Biochemist: The target is an archaeal ParE toxin from the type II toxin-antitoxin system parDE: MTYKAFFTPTFEKQLKQAKKKDKTLSDRLKKSIKKVCENHEAGKPLKHDLKGTRRIHLNPFVLVYSIEGETVAFHYYEHHDKAY

The starting antibody Fv, numbered sequentially along its heavy (H:) and light (L:) chains, is: VH: DVQLQESGPSLVKPSQTLSLTCSVTGDTDWWLYFSWIRKFPGNRLEYMGYVWYTGSIYYNPSLKSRISITRDTSKNQYYLDLNSVTTEDTATYYCANSYLAYWGQGTLVTVSA VL: DIVLTQSPATLSVTPGNSVSLSCRASQSVRNFLHWYQQKSHESPRLLIKFAKTLQSGIPSRFSGSGSGTDFTLSINSVETEDFGMYFCQQSFTYPDTFGGGTKLEIK

A model of the two together, with the target as the first chain:
Amino acid sequence: MTYKAFFTPTFEKQLKQAKKKDKTLSDRLKKSIKKVCENHEAGKPLKHDLKGTRRIHLNPFVLVYSIEGETVAFHYYEHHDKAY
Amino acid sequence: DVQLQESGPSLVKPSQTLSLTCSVTGDTDWWLYFSWIRKFPGNRLEYMGYVWYTGSIYYNPSLKSRISITRDTSKNQYYLDLNSVTTEDTATYYCANSYLAYWGQGTLVTVSA
Amino acid sequence: DIVLTQSPATLSVTPGNSVSLSCRASQSVRNFLHWYQQKSHESPRLLIKFAKTLQSGIPSRFSGSGSGTDFTLSINSVETEDFGMYFCQQSFTYPDTFGGGTKLEIK
């Protein structure tokens, strides 16, 4: 079963900017979002888990999400140096 | 601007297949899946199912044997087929984006002999 | 399926007064509860997402509260354009389900 995707307002803004500025990143984000919704445990729990959040790598970025019922809530992506 | 618009017949006979089209215009790159919802007389809403831009589907178990949701990526169109309809399928049918934030205008389908 | 029970079924109000509409879930939906307005001959309009977050473009007189099983939509100083149907919807567990609606009408 594919889980629903929800995008936080922060992530929505990031997606719009990525589409304008970096089509390759935009395409990679779309693929990663699909992958997580099809297998919500594809990402790893964050070191020092802040609220049951998980991450998946999109070098040099990480995509941060959480599982809420049968929905994946995508919070943001950021450079991996900031995510640690 | 993004717009969704449902189209199809307004009258269908019992036992036939109800077929509707959702036509989407505008920038929908981050709309990952499209849903069909119907509203019965008496204001009851029912989530029918969705299709992802990749073709992945979900159907409400109450409709699973009768429902088919498909898409044509080149036309940006999303289709609903509901088989073996009865008068109980009379409703206004809506398509909506993945967050149910944007809905089409709706199309009333009456099932009558 | 998660059952959403809305009350009252009908609420009569004079413009300028404030109202609260209730939605109760048969089991916890955490904050995955959303509110819609539907006027006659229109499609549903998202007002509040995730229990409390006002949708862009919705007047600030609308607000939402609650979590888990007990949710409230509040309209401060009702305006004439606010009359119509109000529905809650949960997106916590498939299938999504909707409440039976509250009709807001002029007193």

Structural biologist: Every structure and outcome here comes from computational prediction of the binding interface, with nothing measured.

Biochemist: The first trial is H:W30Y. Would you keep it or drop it?

Structural biologist: Drop it; predicted binding suffers. In CDR-H1, H:Trp30 lies against the target's Leu15, Ser26, Leu29, Lys30 and Ile33 and hydrogen-bonds to the Leu15 backbone. The tyrosine variant cannot be placed reliably. Its smaller ring probably covers this largely nonpolar patch less well. The starting design remains the template, the best design so far.

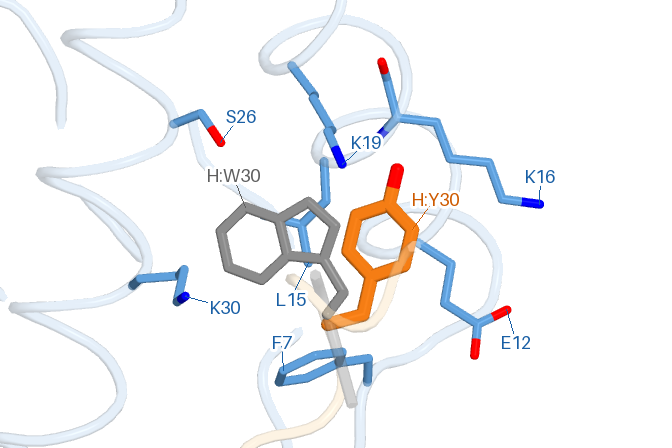
H:W30Y, with the old side chain gray, the new one orange, and target residues including Leu15, Ser26 and Lys30 blue. The close-ups each come from a single predicted structure, whose polar contacts are dashed; the discussion ignores those that don't recur across predictions.

Biochemist: Suppose someone swaps in H:T54D. Is that an upgrade?

Structural biologist: Yes, a predicted upgrade, and it becomes the template. H:Thr54 in CDR-H2 only rests against target Lys34, whereas aspartate forms a salt bridge with it. H:Ser56 also gains a hydrogen bond to that lysine. These gains apparently outweigh the nearby negative charge of target Glu38 and a lost hydrogen bond from the L:Ser91 backbone to target Thr71.

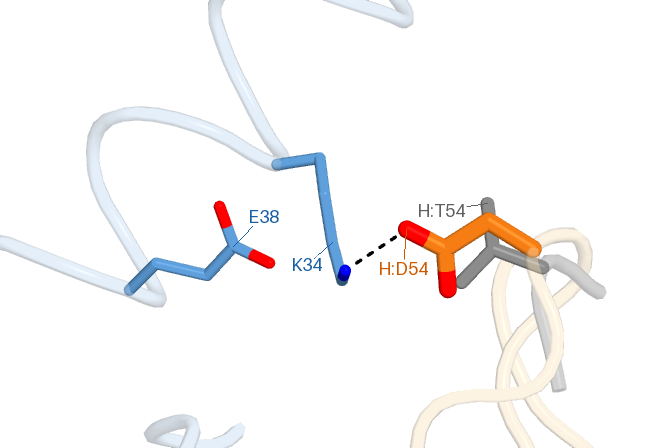
H:T54D beside target Lys34 and Glu38.

Biochemist: Do L:Y94L and L:D96R together improve affinity?

Structural biologist: No, predicted affinity drops sharply, so the template stands. In CDR-L3, L:Tyr94 contacts target Met1, Thr2, Lys4 and Glu70, while L:Asp96 forms a salt bridge with Lys4. The variant has no dependable binding geometry. Arginine could repel that lysine, but this trial cannot separate the edits.

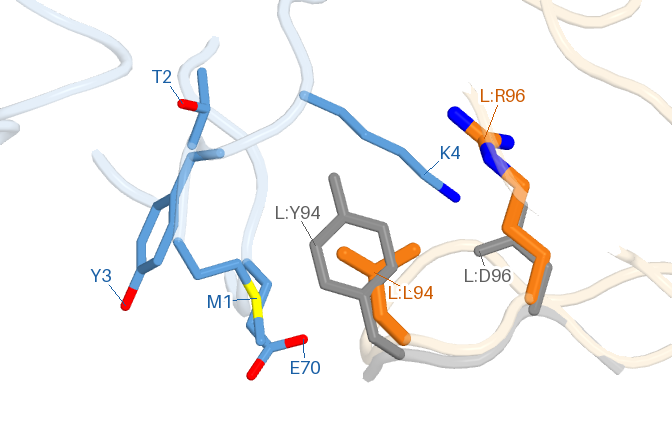
L:Y94L and L:D96R laid onto the earlier design's pose, near target Met1, Lys4 and Glu70.

Biochemist: How does H:Y99Q alter the interaction?

Structural biologist: It leaves the modelled interaction about the same and is not adopted. H:Tyr99 in CDR-H3 sits against target Phe6 and Phe7 and hydrogen-bonds to the Phe7 backbone. Glutamine only grazes target Phe7 and Glu12, so the ring seems to matter less than its contacts suggest.

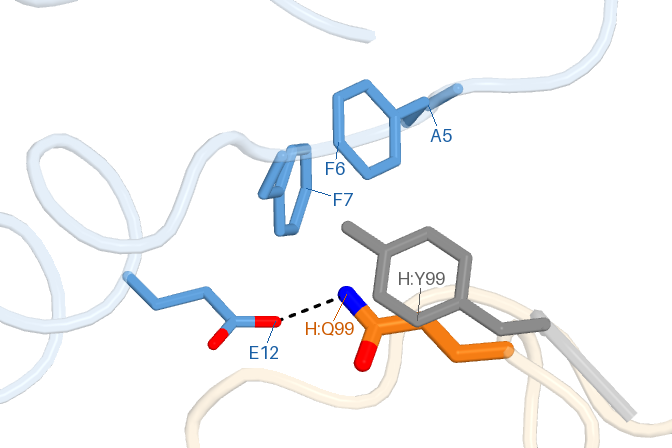
H:Y99Q with target Phe6, Phe7 and Glu12.

Biochemist: Would you keep or drop a variant with H:W52L and H:Y53A?

Structural biologist: Drop it; predicted binding suffers badly. In CDR-H2, H:Trp52 covers target Thr2, Lys34 and Cys37, and H:Tyr53 lies along target Lys30 and Lys34. With both rings gone, no convincing complex emerges. Aromatic faces suit the hydrocarbon stems of lysines, so lost packing is a plausible cause, though neither edit is tested alone.

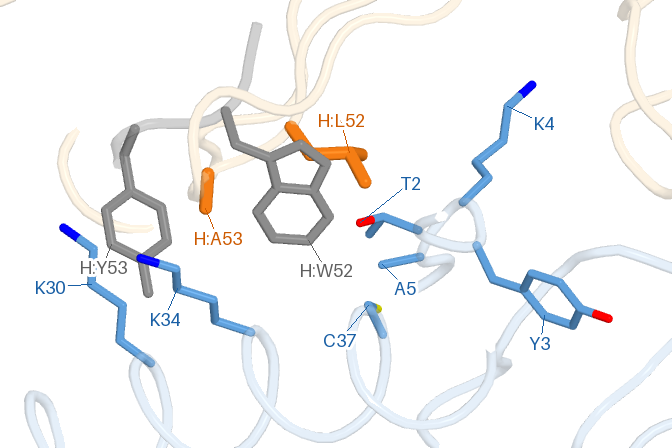
H:W52L and H:Y53A near target Thr2, Lys30, Lys34 and Cys37.

Biochemist: Would swapping in L:F32Y be an upgrade?

Structural biologist: No, more of a wash in the prediction, and the template keeps phenylalanine. Either ring at this CDR-L1 position rests against target Glu68 and Thr71, and the added hydroxyl finds no new partner.

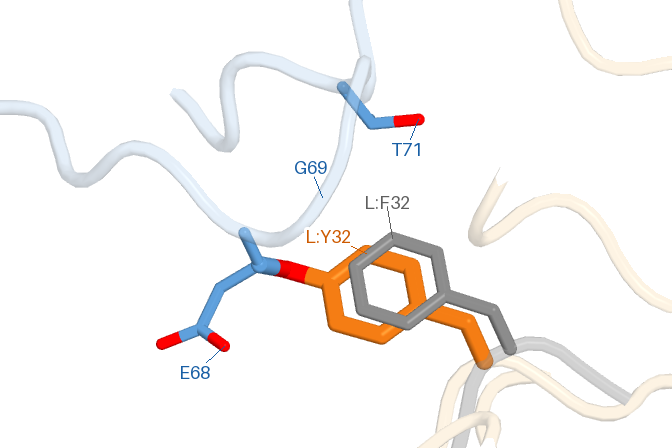
L:F32Y beside target Glu68 and Thr71.

Biochemist: Tell me whether H:Y33K improves affinity.

Structural biologist: No, computed affinity falls steeply, and the edit is discarded. H:Tyr33 in CDR-H1 leans on target Lys4, while the lysine variant's placement is uncertain. Losing the ring probably removes useful packing, and a positive charge beside Lys4 may add repulsion.

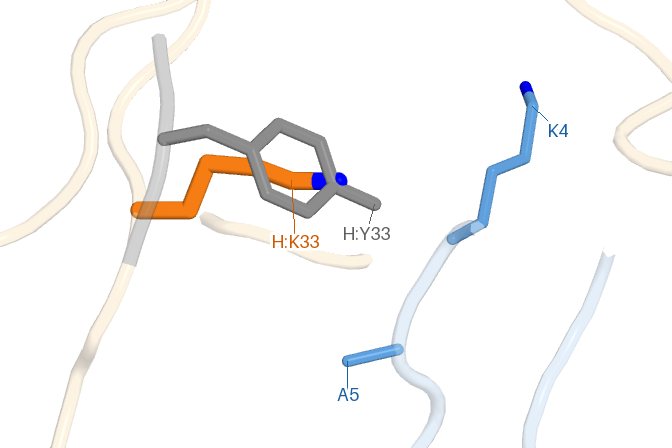
H:Y33K with target Lys4 and Ala5.

Biochemist: State how L:Y94Q alters the interaction.

Structural biologist: The predicted interaction is enhanced, making this the template. Glutamine keeps tyrosine's contact with target Lys4, its hydrogen bond to the target's Thr2 backbone, and the bond from its own backbone to target Glu70. It gives up target Met1 and the bond to the Lys4 backbone. Meanwhile H:Tyr50 gains contact with Lys4, and L:Ser91 regains its bond to target Thr71. The smaller polar residue may let its neighbours settle better.

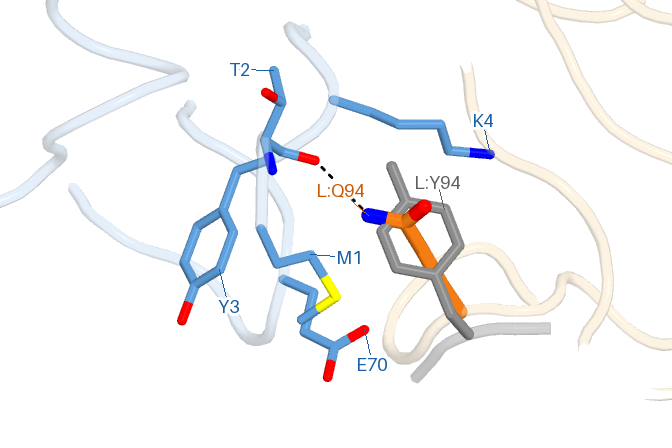
L:Y94Q among target Met1, Thr2, Lys4 and Glu70.

Biochemist: Is L:F92Y one to keep or drop?

Structural biologist: Either way; predicted binding hardly shifts, so the template stays. Both residues at this CDR-L3 position touch target Glu68 and Gly69 and make a backbone-to-backbone hydrogen bond with Glu70, none of which needs a hydroxyl.

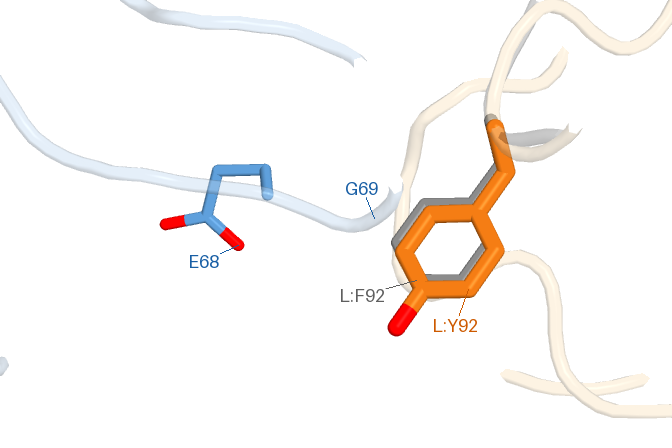
L:F92Y beside target Glu68 and Gly69.

Biochemist: Suppose L:F32I goes in. Is that an upgrade?

Structural biologist: No, it is predicted to be a wash and is not carried forward. Isoleucine retains the contact with target Glu68 but loses Thr71. Since tyrosine is tolerated too, this position seems to accept several bulky side chains, aromatic or otherwise.

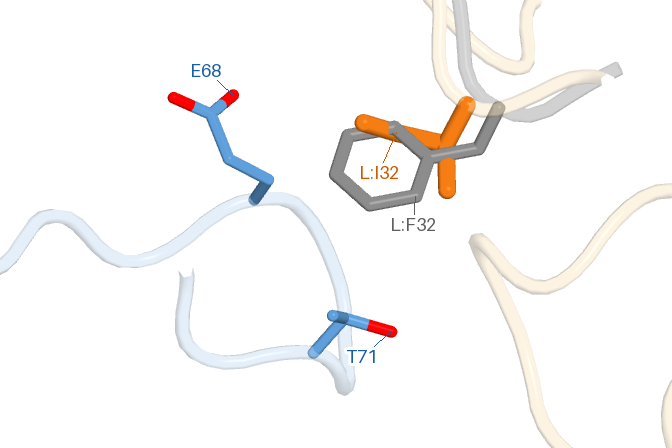
L:F32I with target Glu68 and Thr71.

Biochemist: Does H:Y50K improve affinity?

Structural biologist: No, expected affinity drops a long way, and tyrosine stays. H:Tyr50 in CDR-H2 hydrogen-bonds to the backbone of target Thr2 and presses against Lys4. With lysine, the prediction finds no trustworthy arrangement. As at H:Tyr33, trading a ring for a positive charge probably suits the surroundings of Lys4 poorly.

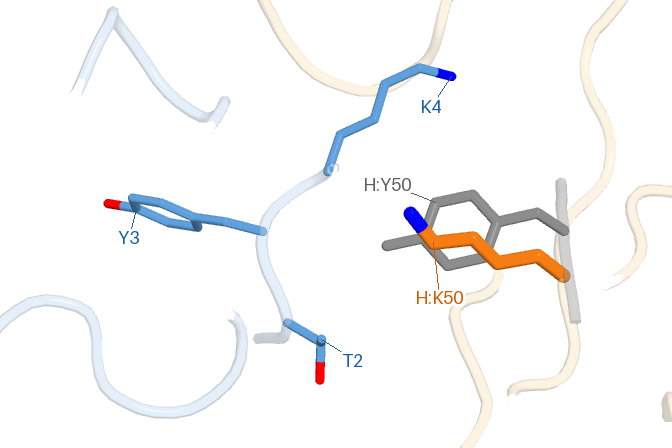
H:Y50K near target Thr2, Tyr3 and Lys4.

Biochemist: What does L:D96Y do to the interaction?

Structural biologist: The modelled interaction is greatly diminished, so the template is unchanged. Tyrosine cannot replace the salt bridge from L:Asp96 to target Lys4, and the variant's binding geometry is unresolved. Together with the earlier pair containing L:D96R, this suggests a need for negative charge, a small side chain, or both.

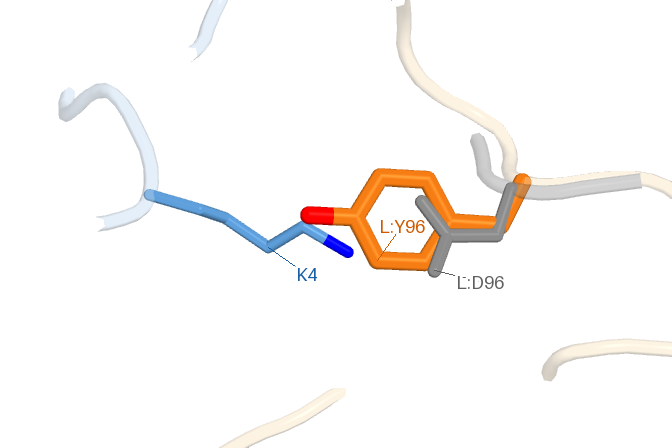
L:D96Y laid onto the earlier design's pose, beside target Lys4.

Biochemist: Would you keep or drop H:W30Y combined with L:F50W?

Structural biologist: Drop it; computed binding suffers. H:Tyr30 touches target Leu15 and Lys16, but lacks tryptophan's hydrogen bond to the Leu15 backbone and its reach to Ser26, Leu29 and Lys30. H:Tyr99 also loses its bond to the target's Phe7 backbone. In CDR-L2, L:Trp50 meets target Phe6 just as phenylalanine does. H:W30Y is the likelier cause, since it also fares worse alone, although on an earlier template.

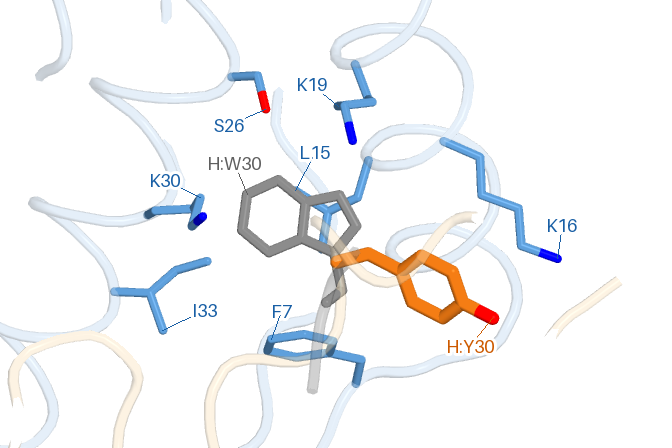
H:W30Y with target Leu15, Lys16, Ser26 and Lys30.

Biochemist: Suppose someone swaps in H:D29E and H:L32D. Is that an upgrade?

Structural biologist: Yes, a predicted upgrade, and both CDR-H1 edits enter the template. H:Glu29 keeps the salt bridge to target Lys19 while its packing moves from Lys19 to Lys16. H:Leu32 touches target Phe7, Lys30 and Ile33, whereas H:Asp32 has no lasting target contact.

The binder also shifts. H:Trp31 now lies against target Phe7, Leu15 and Lys16, while H:Trp30 loses target Ser26, Leu29 and its bond to the Leu15 backbone. Bringing another tryptophan onto this nonpolar surface may explain the gain, but neither edit can take the credit alone.

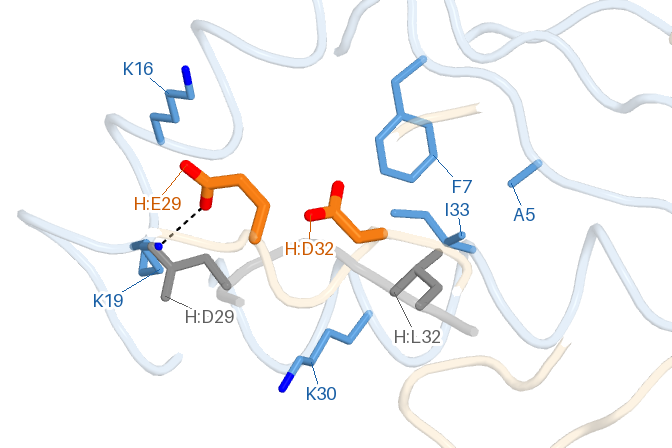
H:D29E and H:L32D near target Phe7, Lys16, Lys19, Lys30 and Ile33.

Biochemist: On this template, does H:Y99Q improve affinity?

Structural biologist: No, predicted affinity is steady, and tyrosine remains. H:Tyr99 now contacts target Lys4 and Phe6 and hydrogen-bonds to the Ala5 backbone; glutamine keeps only Phe6. H:Trp31 gains a hydrogen bond to target Glu12. That may offset the losses, which include H:Trp30 against target Leu15, H:Trp52 against target Ile33, and the bond from H:Tyr53 to the target's Lys30 backbone.

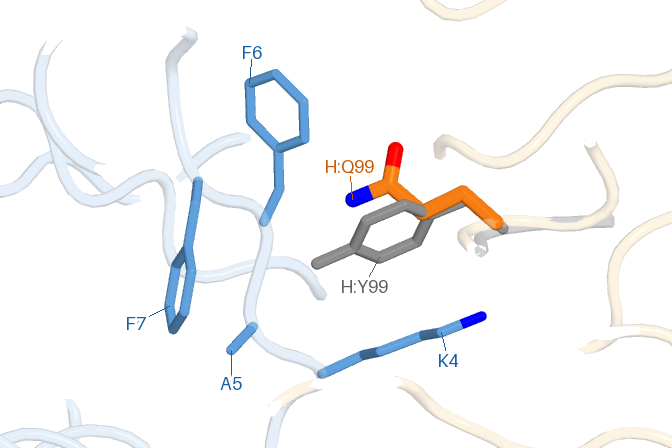
H:Y99Q beside target Lys4, Ala5 and Phe6.

Biochemist: State how H:Y33D alters the interaction.

Structural biologist: The predicted interaction is severely diminished, so the edit is dropped. H:Tyr33 now fits against target Lys4 and Ala5 and hydrogen-bonds to the Ala5 backbone. The aspartate variant cannot be positioned with confidence, despite a charge complementary to Lys4. Since lysine also fares badly, tyrosine's shape and hydrogen bonding probably matter more here than charge.

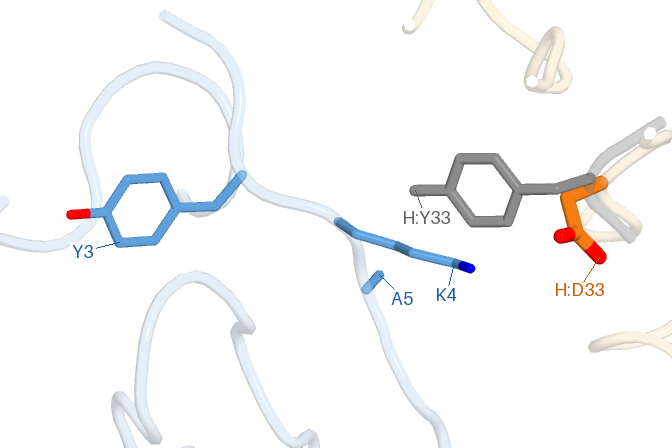
H:Y33D with target Tyr3, Lys4 and Ala5.

Biochemist: Would you keep L:R30G or drop it?

Structural biologist: Keep it; predicted binding improves, and it becomes the template. L:Arg30 in CDR-L1 forms a salt bridge with target Glu68, while glycine makes no consistent contact. H:Trp30, H:Tyr33 and H:Trp52 also lose packing against target Leu15, Ala5 and Ile33, respectively. The contacts do not explain this gain.

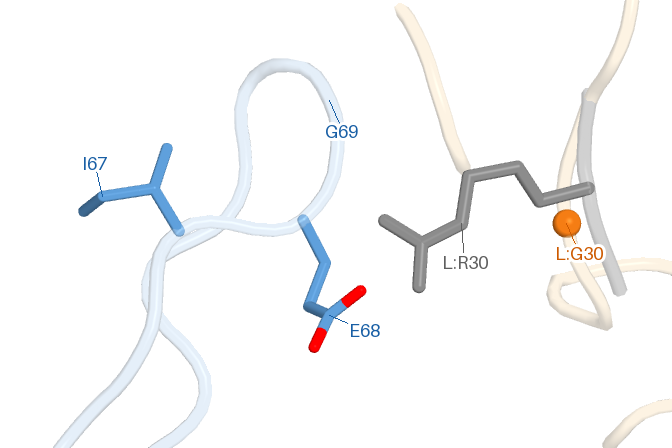
L:R30G near target Ile67, Glu68 and Gly69.

Biochemist: Would H:Y99Q together with L:F92Y be an upgrade?

Structural biologist: No, the prediction is a wash, and neither is adopted. H:Gln99 keeps the hydrogen bond to the target's Ala5 backbone but loses tyrosine's packing against Lys4, Ala5 and Phe6. L:Tyr92 retains phenylalanine's contacts and adds a hydrogen bond to the target's Gly69 backbone, while H:Trp31 gains one to target Glu12. The gains and losses may roughly cancel.

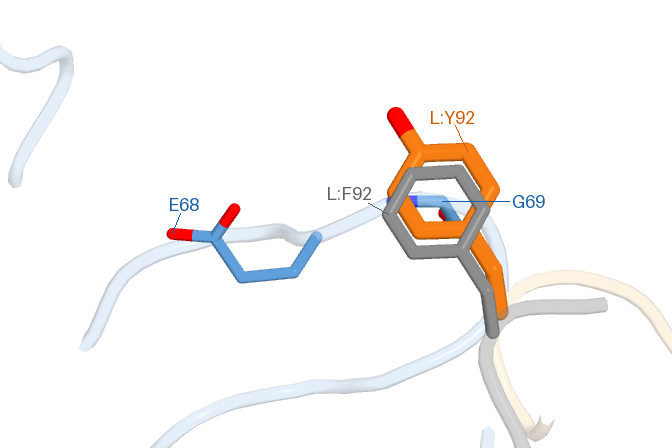
L:F92Y with target Glu68 and Gly69.

Biochemist: Which design is best overall?

Structural biologist: The one carrying H:D29E, H:L32D, H:T54D, L:R30G and L:Y94Q. It is predicted to bind far better than the start, with moderate confidence in its modelled interface: VH: DVQLQESGPSLVKPSQTLSLTCSVTGDTEWWDYFSWIRKFPGNRLEYMGYVWYDGSIYYNPSLKSRISITRDTSKNQYYLDLNSVTTEDTATYYCANSYLAYWGQGTLVTVSA VL: DIVLTQSPATLSVTPGNSVSLSCRASQSVGNFLHWYQQKSHESPRLLIKFAKTLQSGIPSRFSGSGSGTDFTLSINSVETEDFGMYFCQQSFTQPDTFGGGTKLEIK

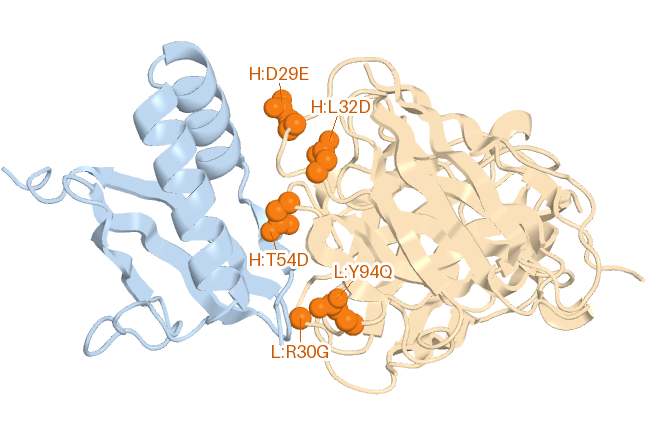
The whole final complex, with the target pale blue, the binder pale orange, and side chains that differ from the start as orange spheres.

Biochemist: What does this target want from a binder?

Structural biologist: The predictions favor heavy-chain aromatics against its nonpolar residues and lysine stems. On the target's helices, H:Trp30 meets Lys30 and Ile33, H:Trp31 covers Leu15 and Lys16 along with the strand residue Phe7, and H:Trp52 and H:Tyr53, tested only together, lie against Lys34 and Lys30. H:Tyr33 and H:Tyr50 flank target Lys4.

They also favor well-placed acids: H:Asp54 for target Lys34, and H:Glu29, introduced alongside H:Asp32, for target Lys19. L:Asp96 is worth retaining, although its salt bridge to Lys4 is not evident in the final model. By target Glu70, glutamine is preferred to tyrosine at L:94. There is more freedom at L:32, L:92 and H:99, and glycine beats arginine at L:30 despite the lost salt bridge.

The changes to avoid, on these predictions, are putting a charge at H:33 or lysine at H:50, replacing L:Asp96 with a bulky residue, shrinking H:Trp30 to tyrosine, and removing the rings of H:Trp52 and H:Tyr53 together.